# A VHH on a *Pseudomonas chlororaphis* fimbrial protein, residue by residue

The target is a fimbrial protein from *Pseudomonas chlororaphis*; the sequence shown may be only one domain of it.

Target: MLGFSFPYLGGDKYYGLDHTFELIKLGDVAGGSFRFPDFSVMTSPDSMMGGFYDQKLNTFTFPTVNVAVSSCHVMGNNVLVKMGRVEAGSFRGQGSVSQDKDFSIDLQCNSGARINLTLDNSRQVNGYPGTIKLTSSGQSATGIGIQVLNASTGNRTPMPLGQPQMIGWAGNGSNSIKLAARYIQVANQVSGGKADGTLTFVLSYQ

Starting binder, a nanobody: DVQLQESGGGLVQAGGSLRLSCAASGSIDSIIMIGWWRQAPGKEREFVARILGGTNIKLADSVKGRFTISIDSAENTLALQMNRLKPEDTAVYYCFAILNRQYWGQGTQVTVSS

Folding the sequences together gives this model.
């Protein structure tokens, strides 16, 4: 219950106040409908010594408020990208790349939302944007990394690691974040071997 | 913006322990990723440990089994417990966080003498 008290000011008196009510989010919210209780503005003359009592001047009635929580979830368990076989001899020096392999992160959204994608930077290759180290083993290839690209447009640019990237608007229902992966030479020499990598990501809403 | 304040660095003999803390100026539970990187003299900054999405923990291979990363939600701090320290752990340790961008602390010096 919110209430206001106004003292009597003497003489011919007309008063009115503009009332502003704000909804303040204090934490996470669940979706749903709710209705605030009515609020009343009461009178209380400043000469209350005569036994005056509060009288209702106004009642504020609030409409039903619908709170929608936008969410998307990733379809499937893991995103698997088959890179295929790439010959070590096909690399022509640092910065040389293999052919792109397209992939997507497929989403189901309950309503439209602006989404950020954050790629884990714990295995980043310094100096090579969007590039992660291979999983280490005794049989791992050396001198290359896996570079992830934004493939949502015709311009394929490396996805920054460890930085939220606004992917854009994901509409209600099925959506895809379009990406590509490729090998990139990150050392003077490349040796063949297993060239697997793992990249963790987080979706966040805007 | 998020501000990060490290503490707990210092000098310790090899085999000893230190606990680093990082205080954050916002709810640490709402941060996408929070963790530690370090930089030894003459070397590039290297990953140490992080917590992703509040629950997914990753440690660098060089510190697995010796270091532990945790969040104290009540104190709104990130901690790095460093055990069995080696001279090669000598570095400036930086707290980092990802929310809308990357945020870095000022660093705290850890020196491990032999």
């Amino acid at each position: 219950m919110l209430g206001f008290s106004f003292p009597y000011l003497g003489g011919d008196k007309y008063y009115g106040l503009d009332h502003t009510f704000e909804l303040i989010k204090l934490g996470d919210v669940a979706g749903g409908s709710f209705r605030f209780p009515d609020f009343s503005v009461m009178t209380s003359p400043d000469s209350m010594m005569g036994g005056f009592y509060d009288q209702k001047l106004n009642t504020f009635t609030f409409p039903t408020v619908n709170v929608a929580v936008s969410s998307c979830h990733v379809m499937g368990n893991n995103v698997l990208v088959k890179m295929g076989r790439v010959e070590a001899g096909s690399f022509r020096g640092q910065g040389s790349v293999s052919q792109d392999k397209d992939f997507s992160i497929d989403l189901q959204c309950n309503s439209g939302a602006r989404i950020n994608l954050t790629l884990d930077n714990s295995r980043q290759v310094n100096g090579y944007p969007g590039t992660i180290k291979l999983t280490s083993s005794g049989q791992s290839a050396t001198g290359i990394g896996i570079q992830v690209l934004n493939a949502s447009t015709g311009n394929r640019t490396p996805m920054p690691l460890g930085q939220p990237q606004m992917i854009g608007w994901a509409g209600n229902g099925s959506n895809s974040i379009k990406l590509a992966a490729r090998y990139i030479q990150v050392a003077n020499q490349v040796s063949g071997g297993k060239a697997d990598g793992t990249l963790t990501f987080v979706l966040s809403y805007q | 913006d998020v501000q990060l304040q490290e503490s707990g660095g210092g000098l310790v003999q090899a085999g000893g322990s230190l606990r680093l803390s990082c205080a954050a100026s916002g709810s640490i539970d709402s941060i996408i990723m929070i963790g530690w990187w370090r930089q030894a003299p003459g070397k590039e900054r290297e990953f140490v440990a992080r917590i992703l999405g509040g629950t997914n923990i990753k440690l660098a291979d060089s510190v697995k089994g010796r270091f532990t990363i945790s969040i104290d939600s009540a104190e709104n701090t990130l901690a790095l417990q460093m055990n069995r320290l080696k001279p090669e752990d000598t570095a400036v340790y930086y707290c980092f966080a990802i929310l809308n961008r990357q945020y870095w602390g000022q660093g705290t010096q850890v020196t491990v003498s032999s």

Structures and outcomes alike are computed predictions, and none has been checked at the bench. Residues are numbered sequentially along each chain, not by an antibody scheme.

## CDR2 across T118, D120 and V202

Consider L52M, a change in the binder's CDR2. L52 packed against the target's T200 and V202. Relative to the starting design, the predicted affinity was raised, so M52 was carried forward. The methionine still covered T200 and V202 and also reached T118, D120 and F201. Nearby, the binder's K58 swung away from the target's R123 and formed a salt bridge with D120. A longer, flexible, greasy side chain probably suited this stretch better.

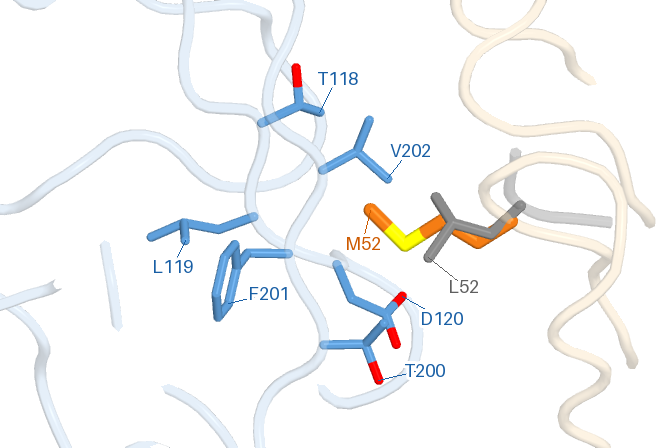
L52M in close-up, with the old side chain in gray, the new one in orange and target residues including T118, D120, T200 and V202 in blue. Only one of the repeated predictions is pictured each time, with dashes for its possible hydrogen bonds; the text goes by what most predictions agree on, which may be fewer bonds.

The next mutant, R50S + N56S, altered two more CDR2 residues. R50 held a salt bridge with the target's D120, while N56 only brushed T200. The mutant's predicted affinity probably sank far below that of the working design, which stayed as it was. Neither serine could be placed reliably against the target. Serine has no charge to offer D120, a likely part of the problem, but the two changes came together and can't be separated here.

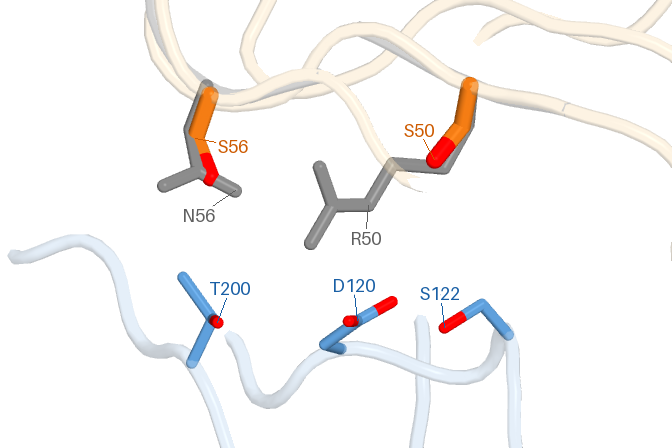
R50S + N56S laid onto the earlier design's pose, near target residues D120, S122 and T200.

## CDR3 at G162 and P164, and the charge at D120

I98L was a change in CDR3, where I98 packed on the target's G162 and P164. In the event of this change, affinity was predicted to decrease, and by a wide margin; I98 stayed. The model found no dependable position for the leucine. The two side chains are equally greasy and the same size, differing only in where they branch, so shape may matter here, though the contacts don't settle it.

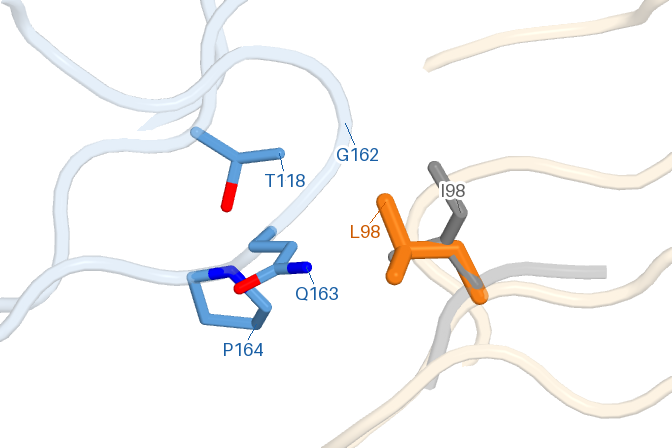
I98L in close-up, near target residues T118, G162, Q163 and P164.

R50E went back to the arginine paired with D120, this time on its own. Binding-wise, the mutant was predicted to be badly impaired, and R50 was kept. The glutamate had no trustworthy placement at the interface. The likely reason is charge: the change swapped an attractive pair for two negative side chains facing each other.

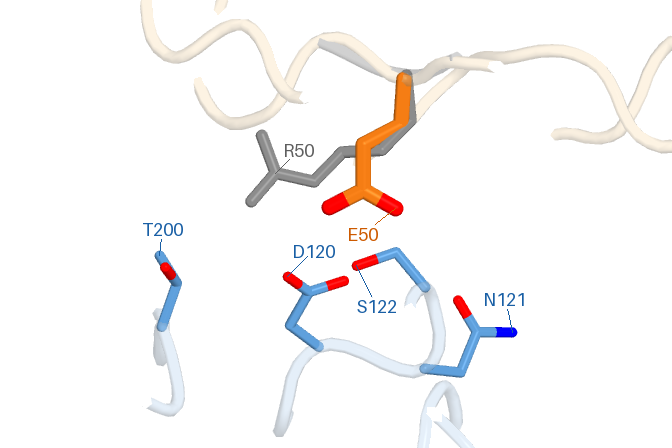
R50E laid onto the earlier design's pose, near target residues D120, N121, S122 and T200.

F96Y added a hydroxyl to a CDR3 phenylalanine that made only light contact with the target's N121. With it, the binder appeared to bind the target less tightly, by prediction, and F96 stayed. Y96 touched N121 just as lightly as before, while the binder's M33 lost its packing on D120. That lost contact may have contributed, but nothing in the contacts shows why one hydroxyl would cause it.

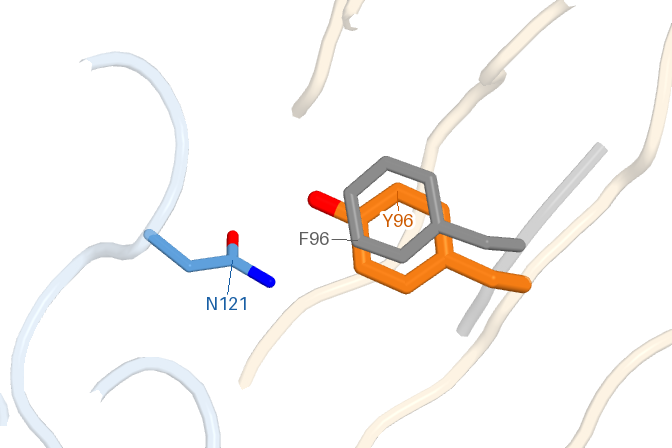
F96Y in close-up, beside target residue N121.

## CDR1 and CDR2 over the strands

I32A trimmed a CDR1 isoleucine that packed on T118 and V202, both on the target's strands. The predicted association with the target seemed to deteriorate sharply, and the working design kept I32. The alanine couldn't be positioned with any confidence. It is much smaller than isoleucine, so it probably left the greasy surface around V202 poorly covered.

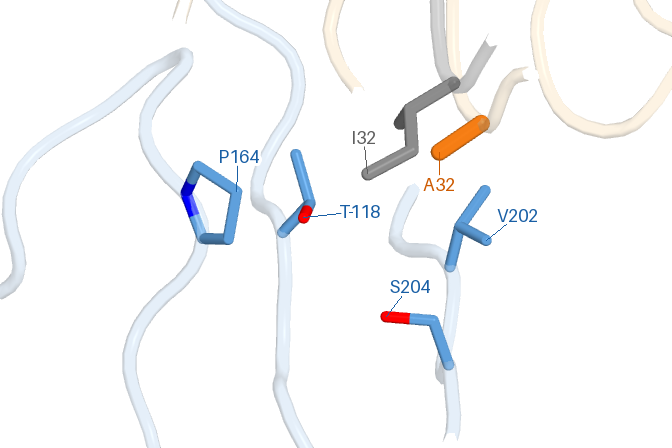
I32A in close-up, near target residues T118, P164, V202 and S204.

Consider M52D, which put an acid where M52 packed on T118, D120, T200, F201 and V202. Relative to the working design, the predicted affinity was greatly lowered, and M52 remained. No reliable arrangement emerged for the aspartate. It is short, polar and negatively charged, which probably suits neither the greasy V202 nor the like-charged D120.

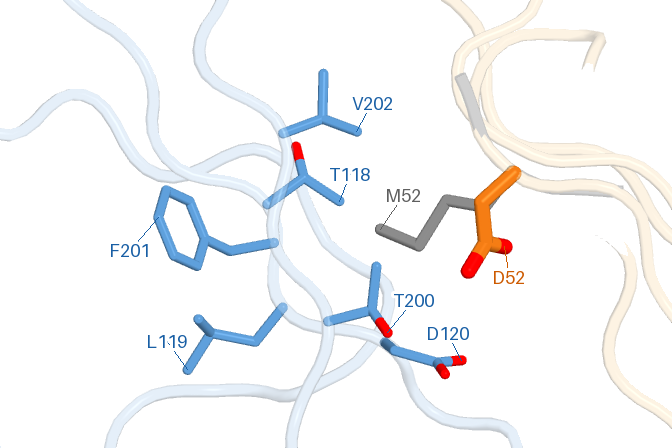
M52D laid onto the earlier design's pose, near target residues T118, D120, F201 and V202.

## CDR2 and CDR3 changed together

K58A + I98V joined a CDR2 change to a CDR3 change. K58 made a salt bridge with the target's D120, and I98 packed on G162 and P164. The mutant's predicted affinity probably rose above that of the working design, and both changes were carried forward. On paper the contacts had thinned: A58 only grazed S122, V98 kept P164 but not G162, and M33 no longer packed on D120. The contacts therefore don't explain the gain, and the pair doesn't reveal which change helped. It does suggest that K58's salt bridge was dispensable, at least alongside V98.

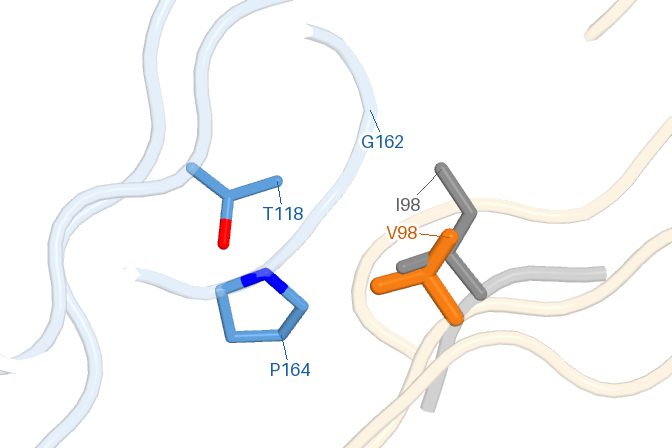
The I98V half of the mutant in close-up, near target residues T118, G162 and P164.

A58L + V98Q revisited the same two positions. A58 was grazing S122, and V98 was packed on P164. In the event of both changes, affinity was predicted to decrease heavily, so A58 and V98 stayed. Neither new side chain settled into a credible position. Glutamine is polar where V98 had been greasy, and leucine is bulkier than alanine; either could be at fault, and this mutant can't say which.

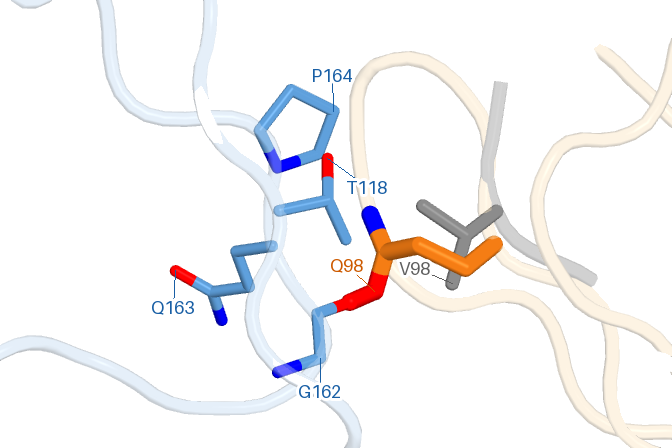
The V98Q half of the mutant in close-up, near target residues T118, G162, Q163 and P164.

M52L + N56D restored the original leucine at 52 and placed an acid at 56. M52 spanned T118, D120, T200, F201 and V202, while N56 lightly touched T200. Binding-wise, the mutant was predicted to be impaired, and the working design held on to M52 and N56. L52 fell back to T200 and V202 alone, and D56 touched T200 no more than the asparagine had. The narrower reach of L52 matches what L52M showed in reverse, though N56D may have played its part.

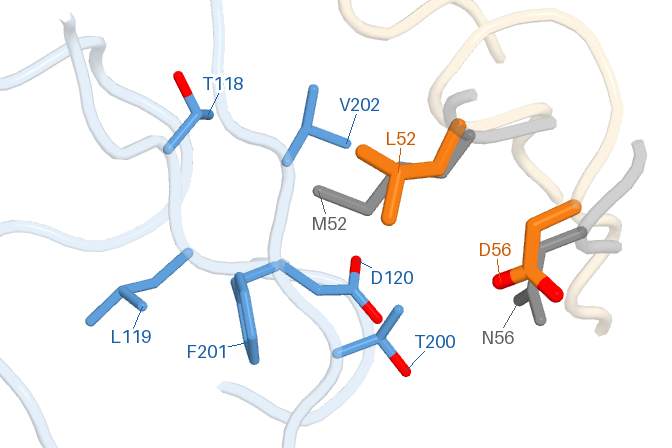
M52L + N56D in close-up, near target residues T118, D120, T200 and V202.

## The middle of CDR1 and the tip of CDR3

M33I changed a CDR1 residue that lightly touched T118, L119, D120, N121 and G162. With it, the binder appeared to bind the target more tightly, by prediction, and I33 was carried forward. The isoleucine made the same light touches, but the binder's F96 now packed on N121. A more compact greasy side chain at 33 may have let F96 settle there, though that is only an inference.

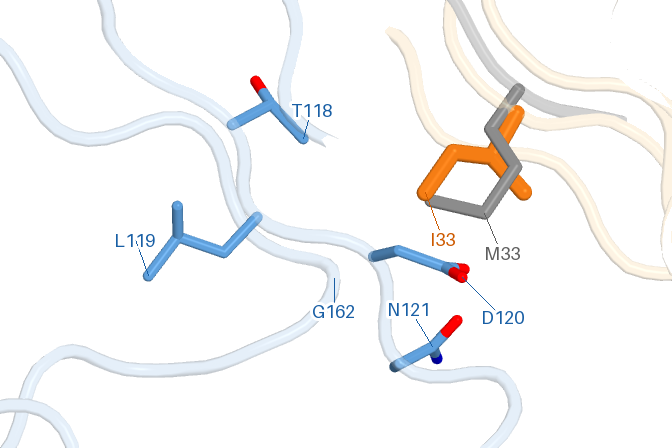
M33I in close-up, near target residues T118, L119, D120, N121 and G162.

N100H swapped a CDR3 asparagine that brushed P164 for a larger, aromatic residue. The predicted association with the target seemed to hold, with no clear difference, and N100 was retained. H100 brushed P164 in much the same way, so the extra size and the ring apparently found little to work with.

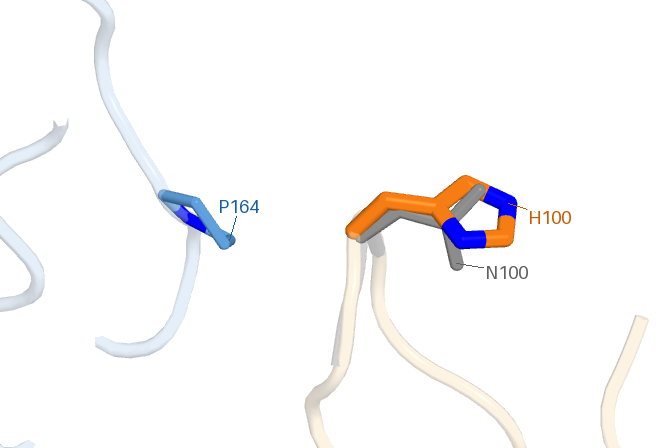
N100H in close-up, beside target residue P164.

Consider S30M, a change in CDR1 at a residue with no steady contact with the target. Relative to the working design, the predicted affinity was neither raised nor lowered, and S30 stayed. The methionine found no lasting contact either, which fits a position at the margin of the interface.

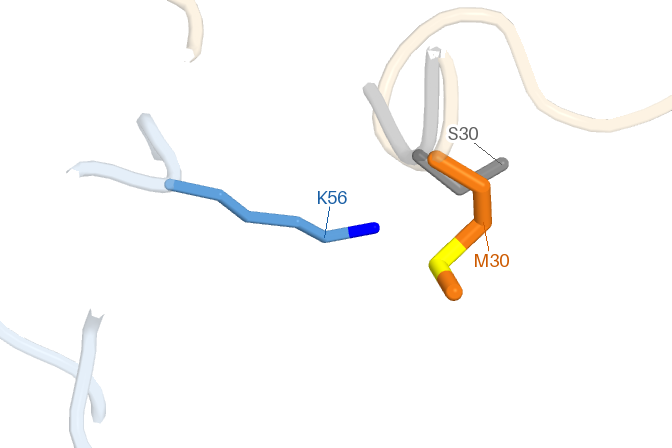
S30M with the old binder laid onto the new pose, near target residue K56.

I33P returned to CDR1, where I33 lay lightly against T118, L119, D120, N121 and G162. The mutant's predicted affinity probably sank far below that of the working design, and I33 was kept. The proline had no dependable position. Its ring restricts the backbone as no isoleucine does, which may have disturbed the loop.

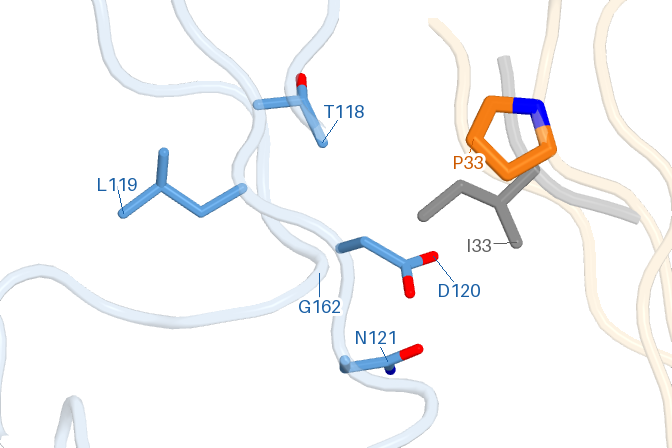
I33P in close-up, near target residues T118, L119, D120, N121 and G162.

## D120 and P164 revisited

R50I + R101F removed two positive charges. R50 held the salt bridge with D120, and R101, in CDR3, lightly touched P164. In the event of both changes, affinity was predicted to decrease steeply, and both arginines stayed. Neither replacement could be placed with confidence. Isoleucine can't pair with D120's charge, a likely contributor, but R101F was never tried alone.

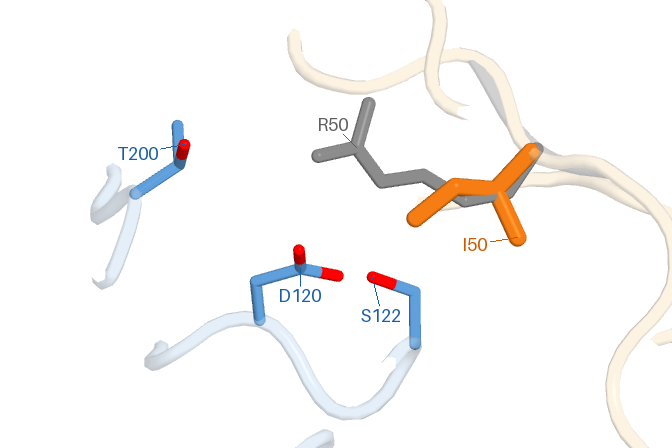
The R50I half of the mutant laid onto the earlier design's pose, near target residues D120, S122 and T200.

N100P tested the CDR3 tip again, where N100 brushed P164. Binding-wise, the mutant was predicted to be severely impaired, and N100 remained. Oddly, P100 packed more firmly on P164 than the asparagine had, so local contact doesn't account for the loss. A stiffer backbone in the loop is one possible reason.

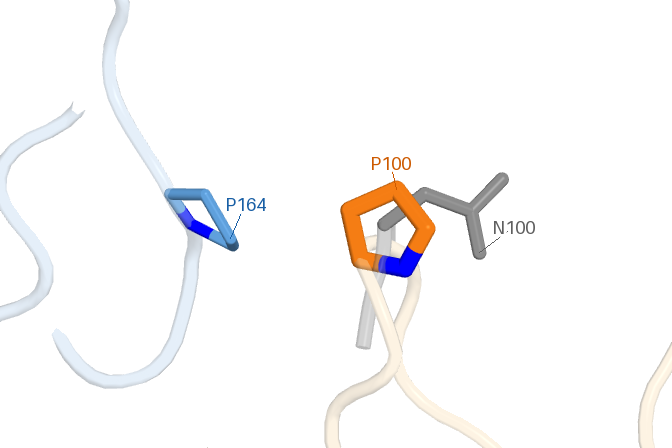
N100P with the old binder laid onto the new pose, beside target residue P164.

I33K + V98I combined CDR1 and CDR3. I33 had its light touches from T118 to N121 and at G162, while V98 by now packed on both G162 and P164. With the pair, the binder appeared to bind the target far less tightly, by prediction, and I33 and V98 stayed. Neither side chain took up a convincing position. Isoleucine had served at 98 in earlier versions, which casts some suspicion on the charged lysine, but the two effects weren't separated.

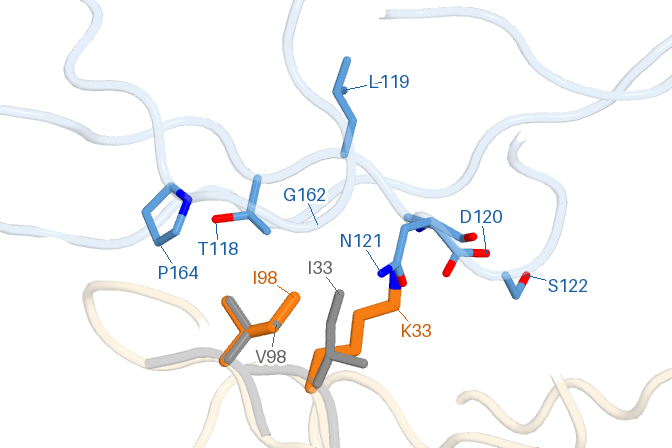
I33K + V98I laid onto the earlier design's pose, near target residues T118, D120, N121, G162 and P164.

I33V shortened the CDR1 side chain slightly, from the same light touches on T118, L119, D120, N121 and G162. The predicted association with the target seemed to deteriorate severely, and I33 stayed. V33 kept no steady contact with the target. The slightly smaller side chain may simply have fallen short, though so large a drop from so small a change is surprising.

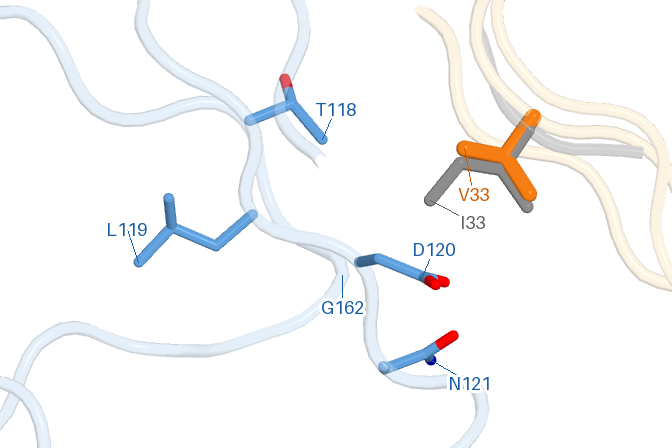
I33V in close-up, near target residues T118, L119, D120, N121 and G162.

The best design overall therefore carried L52M + K58A + I98V + M33I, and its predicted affinity was far above the starting design's. The model was moderately confident in its interface.

Final binder: DVQLQESGGGLVQAGGSLRLSCAASGSIDSIIIIGWWRQAPGKEREFVARIMGGTNIALADSVKGRFTISIDSAENTLALQMNRLKPEDTAVYYCFAVLNRQYWGQGTQVTVSS

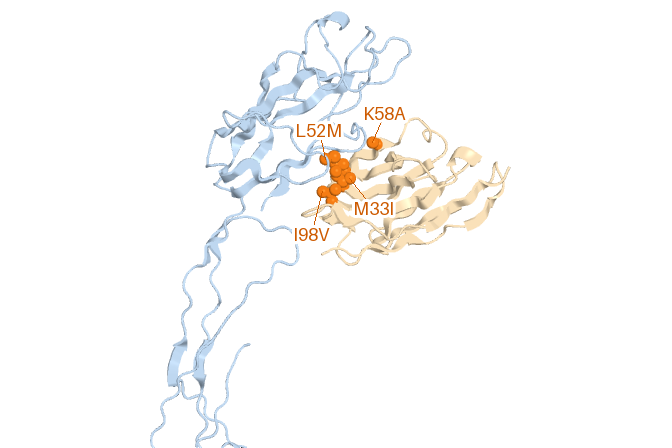
The whole final complex, with the target in pale blue, the binder in pale orange and the side chains that differ from the start as orange spheres.

## What this target wants from a binder

The predictions favor a positive charge facing D120. R50 supplied it, and every mutant without it fell far behind, although only R50E tested the position alone. K58's charge seemed expendable.

Around T118 and V202 they favor greasy side chains of the right size: isoleucine at 32, where alanine failed, and methionine at 52, ahead of leucine and far ahead of aspartate. At 33, isoleucine did better than methionine and much better than valine or proline; lysine also did badly, but only in a pair.

Against G162 and P164, a compact, branched, greasy residue at 98 looks best. Leucine fared poorly alone and glutamine poorly in a pair, while valine's advantage over isoleucine remains tied to K58A. At 96, phenylalanine is preferred to tyrosine beside N121.

The predictions advise against an acid near D120 and proline at 33 or 100. Changes at the margin, such as S30M and N100H, bought nothing. W37, E44, F47 and Q102 also contact the target in the final model, but none was ever varied, so their importance remains untested.